Designing a minibinder for the UPF0102 protein ISS27_00115

The binder covers one face of a helix in the bacterial UPF0102 protein ISS27_00115, along with nearby strands and loops, where hydrophobic side chains lie among lysines and arginine. Every structure here is predicted, and every verdict on binding is computed from those structures, not measured.

Target sequence: MVVVFCTGRVSPVSKERLRLATCTESMAAEFLQKNGYRIIARNYRCGFGEIDIIASERRTICFVEVKARRSARFGLPEEAITDLKKRHITKTALAYLKDKKLNSQKLRFDVLSITYLDQRPQIRLIRDAFSLGGHYSY

Starting binder, 91 residues: MLTFFEVFFLLAKELLSEFRKARRKFKKNPKFRKFLRKQEKYYKKLEDFLEKNPNSEYVSDDIIKLLFKFLNKYDKFEDYSKENFEDFFDE

Here is the predicted structure of the unmutated complex.
Amino acid sequence: MVVVFCTGRVSPVSKERLRLATCTESMAAEFLQKNGYRIIARNYRCGFGEIDIIASERRTICFVEVKARRSARFGLPEEAITDLKKRHITKTALAYLKDKKLNSQKLRFDVLSITYLDQRPQIRLIRDAFSLGGHYSY
Amino acid sequence: MLTFFEVFFLLAKELLSEFRKARRKFKKNPKFRKFLRKQEKYYKKLEDFLEKNPNSEYVSDDIIKLLFKFLNKYDKFEDYSKENFEDFFDE
């Protein structure tokens, strides 16, 4: 995947959408760092799926899904993480831990929700947001 | 907060449940039955491991390899089913 930074290289309209996505990911990483996370990897992919951010908090490996939306969209409900997506994230996390020889570490699945309001985003970090067969609070 | 084994165990149980559900739902479809026969030995080995090791604190490399073989084949099954039988999985 090609990462595009928040500096212009293409037309303003198409660059604005790419810049917003890139700024969302950068904002997420910065927020996590300010909240005690250490970023290990971004946009990790394998055949099972993708993980937006892999980080550690203390001694726990955190697999973070970053969600961004505009507030109050009629006809577009806030998307919960589907069971299918939870499985893909979980498979990808296990593959990561196996490949990196980190299978003795504690792990957790977090969600970072970014809601773009009038003039500034609201960021909500949900630690331990889901597990297979567990409670889904987000 | 979970360990690798706990997540492995939960994922394996969920996938075995989905496999059993799919087998019942598509029992009479000949293409699906042929696909399932190729996969049965992996599912059986995984099932036998989970029954014999309900509280294991670690998982051997051989069992981890078995799980990943199972995951890869199940992903192909999901792709095939979405293309051919999507309404059967949506309930």

The binder meets the target through its N-terminal loop and its first and third helices. All substitutions are in the binder, and each design is compared with the parent sequence, the best so far.

In the first helix, Phe8 grazes target Leu94 and Leu10 grazes target Leu132. In the third, Leu67 has no steady contact, while Asp75 touches target Phe48 and pairs with Lys91. Does p.Phe8Glu with p.Leu10Asn, p.Leu67Ile and p.Asp75Asn bind less or more avidly? Far less avidly, by prediction. Asn75 trades its contacts for a hydrogen bond to the backbone of target Gly47. Glu8 puts a charge against target Leu94, a plausible cost.

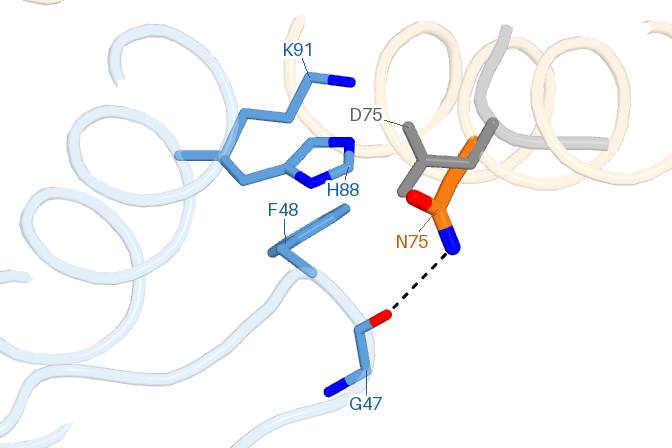
The p.Asp75Asn site with target Gly47, Phe48 and Lys91, showing the old side chain in gray, the new in orange and target residues in blue. The close-ups each come from a single predicted structure, whose polar contacts are dashed; the text follows the consensus of the predictions, so the two can differ.

Phe4 rests on target Leu94, Leu97 and Asn103, and Tyr74 brushes target Lys91. What happens with p.Phe4Leu and p.Tyr74Arg? Predicted binding deteriorates sharply, and the binder cannot be placed reliably. Losing the ring at position 4 may matter, but so may adding a positive charge near a lysine.

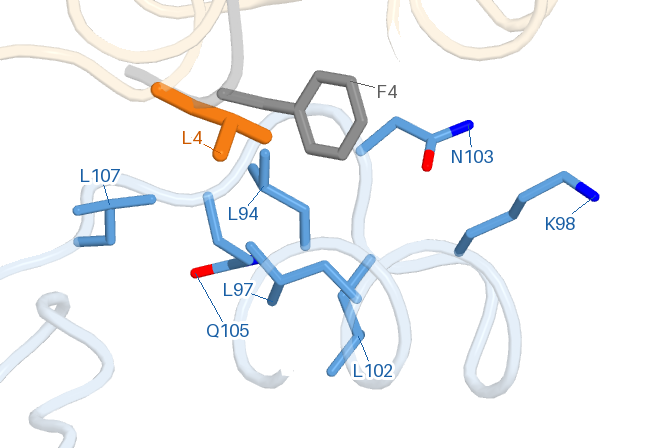
The p.Phe4Leu site with target Leu94, Leu97 and Asn103.

Leu11 contacts target Arg87, Thr90, Lys91 and Leu132, and Ile64 contacts target Lys98. Glu14 and Asp75 form salt bridges to target Arg87 and Lys91, respectively. Is p.Leu11Gln with p.Glu14Trp, p.Ile64Trp and p.Asp75Glu an upgrade or a downgrade? A predicted downgrade. Both tryptophans find contacts and Glu75 keeps its bridge, but these may not offset a polar Gln11 against target Leu94 and the lost bridge at position 14.

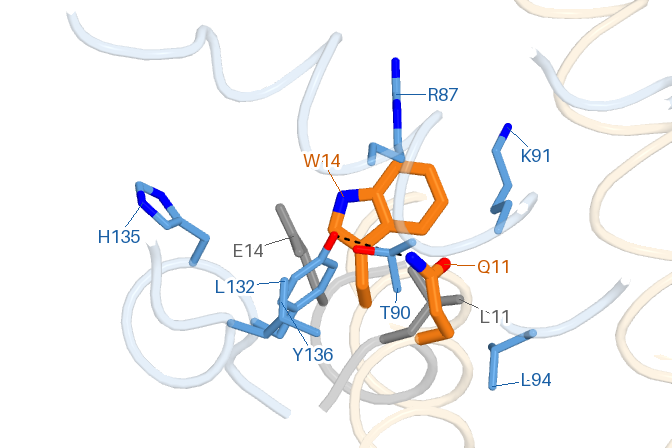
The p.Leu11Gln and p.Glu14Trp sites with target Arg87, Thr90, Leu94 and Tyr136.

Lys21, in the first helix, has no steady target contact. Does p.Lys21Ile bind less or more avidly? About equally avidly in the model, so it is not kept. Ile21 also stays clear of the target, which probably explains the tie.

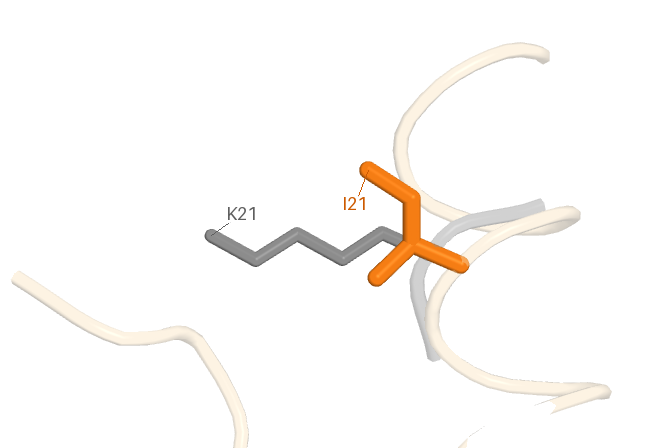
The p.Lys21Ile site, with no target residue close enough to draw.

Leu71 and Asp75 both touch target Phe48 and Lys91, the aspartate forming a salt bridge to the lysine. What happens with p.Leu71Met and p.Asp75Gln? Predicted binding improves, and this becomes the parent sequence. Met71 keeps both partners, Gln75 makes only light contact, and the salt bridges from binder positions 75 and 78 disappear. Flexible methionine may fit better, or a neutral residue may suit the neighboring target ring; the contacts do not settle it.

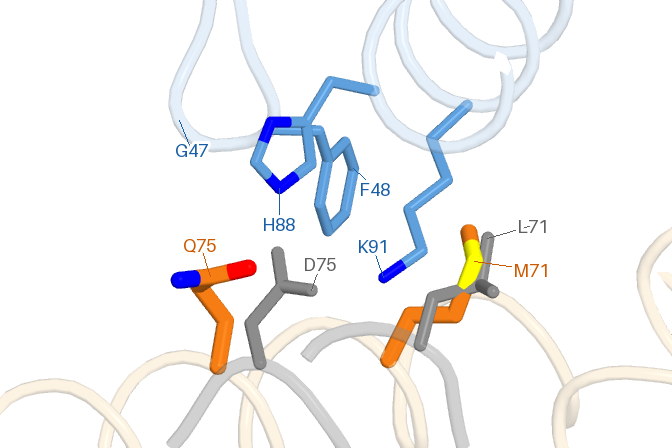
The p.Leu71Met and p.Asp75Gln sites with target Gly47, Phe48 and Lys91.

Phe68 spans target Phe48, Leu94, Ala95 and Lys98, while Gln75 skims target Gly47, Phe48 and Lys91. Is p.Phe68Asp with p.Gln75Lys an upgrade or a downgrade? A computed downgrade. Asp68 pairs with target Lys98 but abandons the other partners, suggesting that a salt bridge cannot replace hydrophobic cover here.

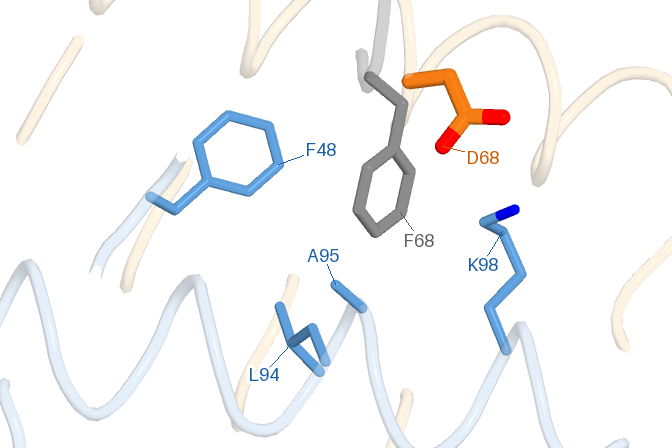
The p.Phe68Asp site with target Phe48, Leu94, Ala95 and Lys98.

Val7 lies against target Leu94 and Leu107, Leu10 grazes target Leu132, and Phe68 and Asn72 share target Phe48. Does p.Val7Ala with p.Leu10Met, p.Phe68Met and p.Asn72Ala bind less or more avidly? About equally avidly, by prediction, and the parent sequence stays. Ala7 loses target Leu94 and Met68 loses Phe48, but Met10 reaches target Gly133, so gains and losses may cancel.

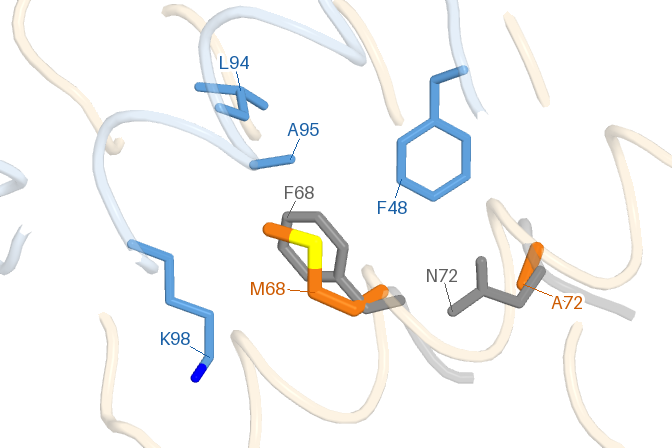
The p.Phe68Met and p.Asn72Ala sites with target Phe48, Leu94, Ala95 and Lys98.

Glu14 and Glu18 both form salt bridges to target Arg87. What happens with p.Glu14Gln and p.Glu18His? Predicted binding stays roughly level, and neither is kept. Both new residues still touch the arginine, His18 through a hydrogen bond, so negative charge seems optional here.

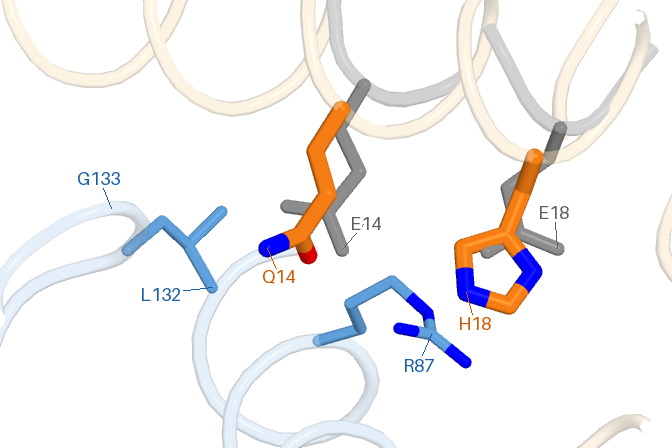
The p.Glu14Gln and p.Glu18His sites with target Arg87.

Thr3 touches target Lys106, Val7 meets target Leu94 and Leu107, and Ile64 and Phe68 share target Lys98. Is p.Thr3Asp with p.Val7Tyr, p.Ile64Lys and p.Phe68Leu an upgrade or a downgrade? A large predicted downgrade, with no dependable binding arrangement. Tyrosine may overfill valine's space, and Lys64 may repel target Lys98.

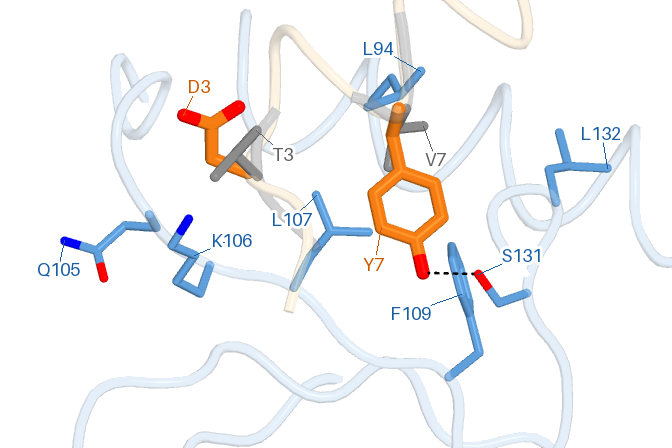
The p.Val7Tyr and p.Thr3Asp sites with target Leu94, Lys106 and Leu107.

Leu11 contacts target Lys91 and Leu132, Glu18 pairs with target Arg87, and target Leu94 is grazed by Leu67 and covered by Phe68. Does p.Leu11Lys with p.Glu18Met, p.Leu67Tyr and p.Phe68Met bind less or more avidly? Far less avidly in the prediction, which leaves the binder's position uncertain. Met68 was tolerated earlier, so a lysine facing target Lys91 is a likelier suspect.

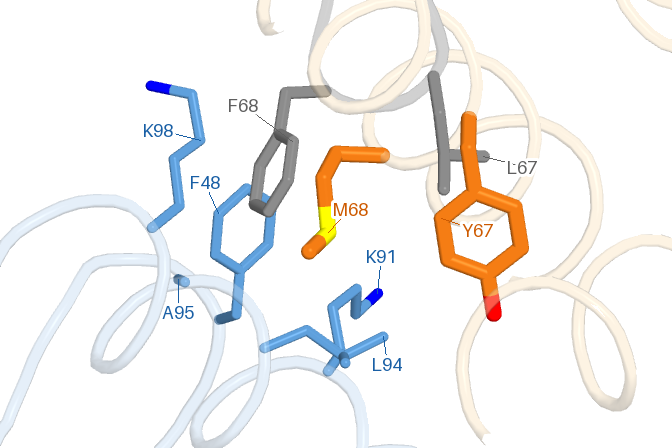
The p.Phe68Met and p.Leu67Tyr sites with target Phe48, Leu94 and Lys98.

Val7 sits against target Leu94 and Leu107. What happens with p.Val7Glu alone? Predicted binding deteriorates sharply. Glu7 retains only target Leu107, and shielding a charge from water among leucines is probably costly.

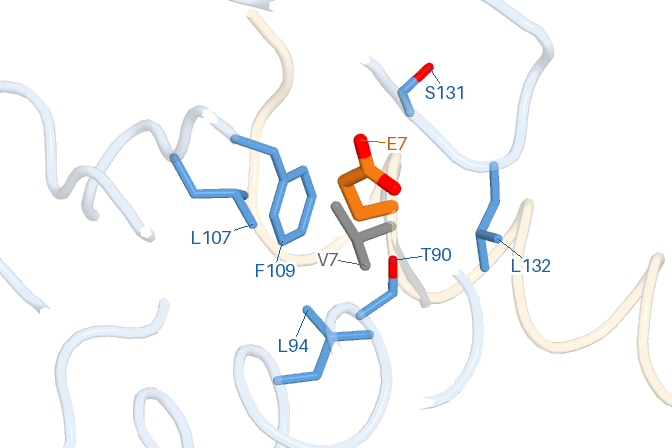
The p.Val7Glu site with target Leu94 and Leu107.

Leu10 only brushes target Leu132. Is p.Leu10His an upgrade or a downgrade? A predicted upgrade, and the new parent sequence. His10 lies against target Leu132 and Tyr136 and hydrogen-bonds to the Leu132 backbone, while binder Leu2 gains hydrophobic contacts. A compact ring with polar nitrogens seems well suited to this target loop.

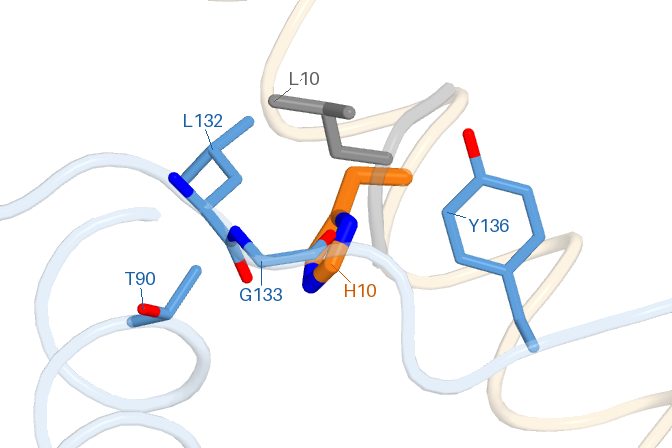
The p.Leu10His site with target Leu132, Gly133 and Tyr136.

Leu2 makes a backbone hydrogen bond with target Leu107 and nestles against target Leu107, Phe109 and Leu132; Arg20 has no steady contact. Does p.Leu2Asn with p.Arg20Ile bind less or more avidly? Less avidly, by prediction. Ile20 remains off the interface, while Asn2 keeps only the backbone bond, so lost hydrophobic contact is the likely cause.

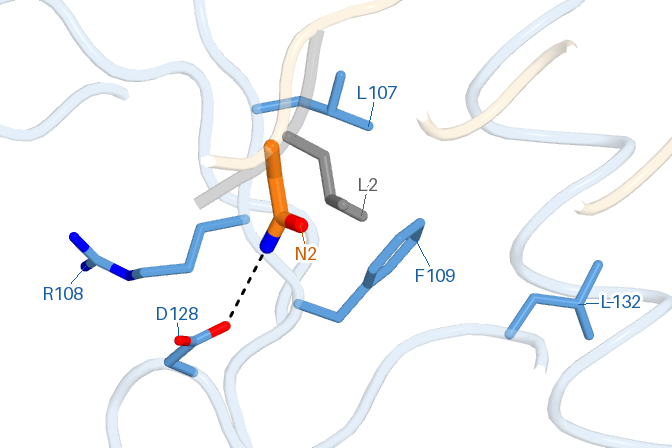
The p.Leu2Asn site with target Leu107, Phe109 and Leu132.

Leu11 now contacts target Thr90, Lys91 and Leu94, and Glu18 has no steady partner. What happens with p.Leu11Phe and p.Glu18Ala? Predicted binding deteriorates. Ala18 touches target Tyr136, Phe11 exchanges target Leu94 for Arg87, and binder Glu14 loses its salt bridge. The ring may be too bulky here.

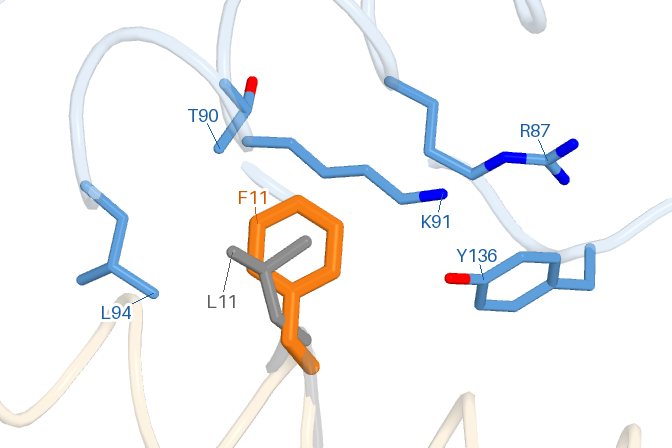
The p.Leu11Phe site with target Arg87, Thr90, Lys91 and Leu94.

Asn72 rests on target Phe48. Is p.Asn72Met an upgrade or a downgrade? Neither; it is a sideways move in the model and is not kept. Met72 touches the same ring, suggesting a tolerant position.

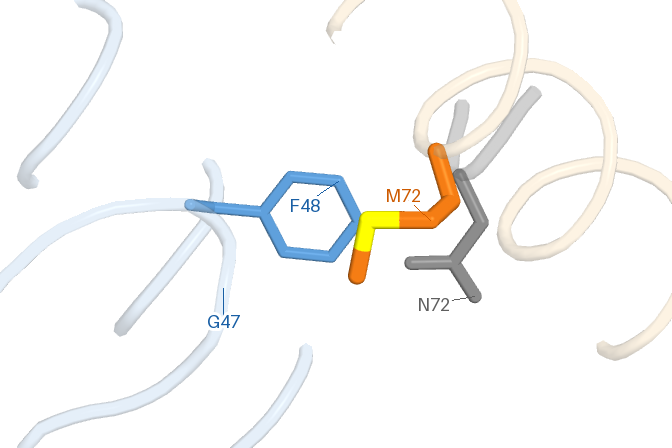
The p.Asn72Met site with target Gly47 and Phe48.

Phe8 skims target Leu94, and Met71 contacts target Phe48 and Lys91. Does p.Phe8Leu with p.Met71Glu bind less or more avidly? Far less avidly, by prediction. Leu8 meets target Leu94, and Glu71 pairs with target Arg87 and Lys91 but leaves Phe48. Again, salt bridges seem a poor trade for hydrophobic contact, though losing Phe8 may also hurt.

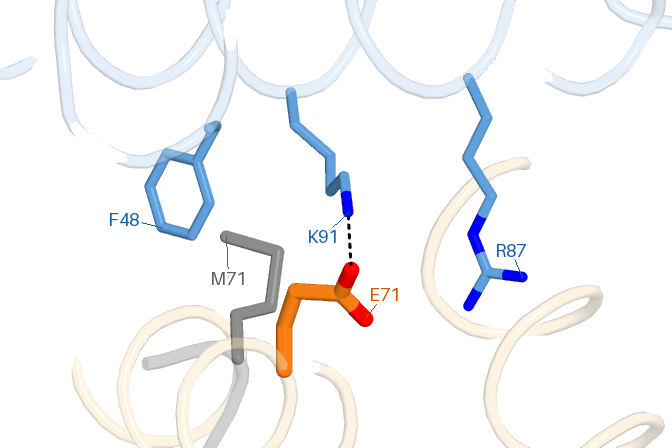
The p.Met71Glu site with target Phe48, Arg87 and Lys91.

Leu2 sits among target Leu107, Phe109 and Leu132, Lys65 grazes target Lys98, and Phe68 and Asn72 share target Phe48. What happens with p.Leu2Ile, p.Lys65Gln, p.Phe68Leu and p.Asn72Met? Predicted binding improves, and all four enter the parent sequence. Ile2 and Leu68 preserve their predecessors' contacts, Met72 adds target Gly47, and Gln65 settles against target Lys98, which now pairs with binder Asp61. Relief of repulsion between lysines may help, but no single substitution can be credited.

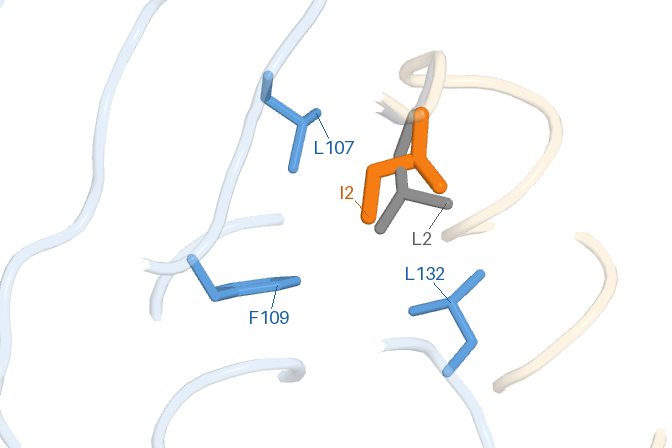
The p.Leu2Ile site with target Leu107, Phe109 and Leu132.

Glu6 brushes target Leu132, and His10 now hydrogen-bonds to the backbone of target Gly133. Asp61 pairs with target Lys98, and Leu67 grazes target Leu94. Is p.Glu6Asp with p.His10Tyr, p.Asp61Lys and p.Leu67Phe an upgrade or a downgrade? A predicted downgrade. Phe67 gains contact with target Leu94, but Tyr10 lacks the hydrogen bond and Lys61 loses the salt bridge; either loss could be responsible.

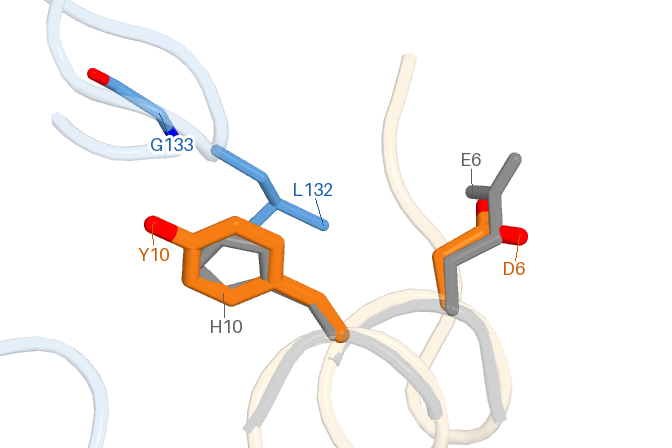
The p.His10Tyr and p.Glu6Asp sites with target Leu132 and Gly133.

The best design overall carries p.Leu2Ile, p.Leu10His, p.Lys65Gln, p.Phe68Leu, p.Leu71Met, p.Asn72Met and p.Asp75Gln. It is predicted to bind far better than the starting binder, with a confidently modelled interface.

Final binder: MITFFEVFFHLAKELLSEFRKARRKFKKNPKFRKFLRKQEKYYKKLEDFLEKNPNSEYVSDDIIQLLLKFMMKYQKFEDYSKENFEDFFDE

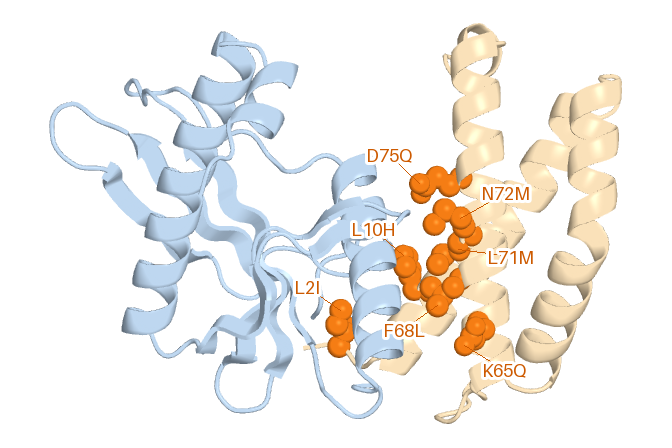
The whole final complex, with the target in pale blue, the binder in pale orange and side chains that differ from the start as orange spheres.

For this target, the predictions favor hydrophobic cover of its Leu94, Leu107, Phe109 and Leu132. The binder supplies it with isoleucine or leucine at position 2, phenylalanine at 4, a small nonpolar residue at 7 and leucine at 11. Histidine at 10 adds a hydrogen bond to the adjoining target loop. On the third helix, they favor hydrophobic residues at 68 and 71 against target Phe48, glutamine at 65 and 75, and Ile64 and Asp61 beside target Lys98, while position 72 is permissive.

The predictions argue against charge at binder positions 7, 11, 68 and 71, bulky rings at 7 and 11, and new positive charges facing the target's lysines. Only the warning about charge at position 7 rests on a lone substitution; the rest are inferred from combinations. Salt bridges appear useful around the rim, but not at the expense of hydrophobic contact.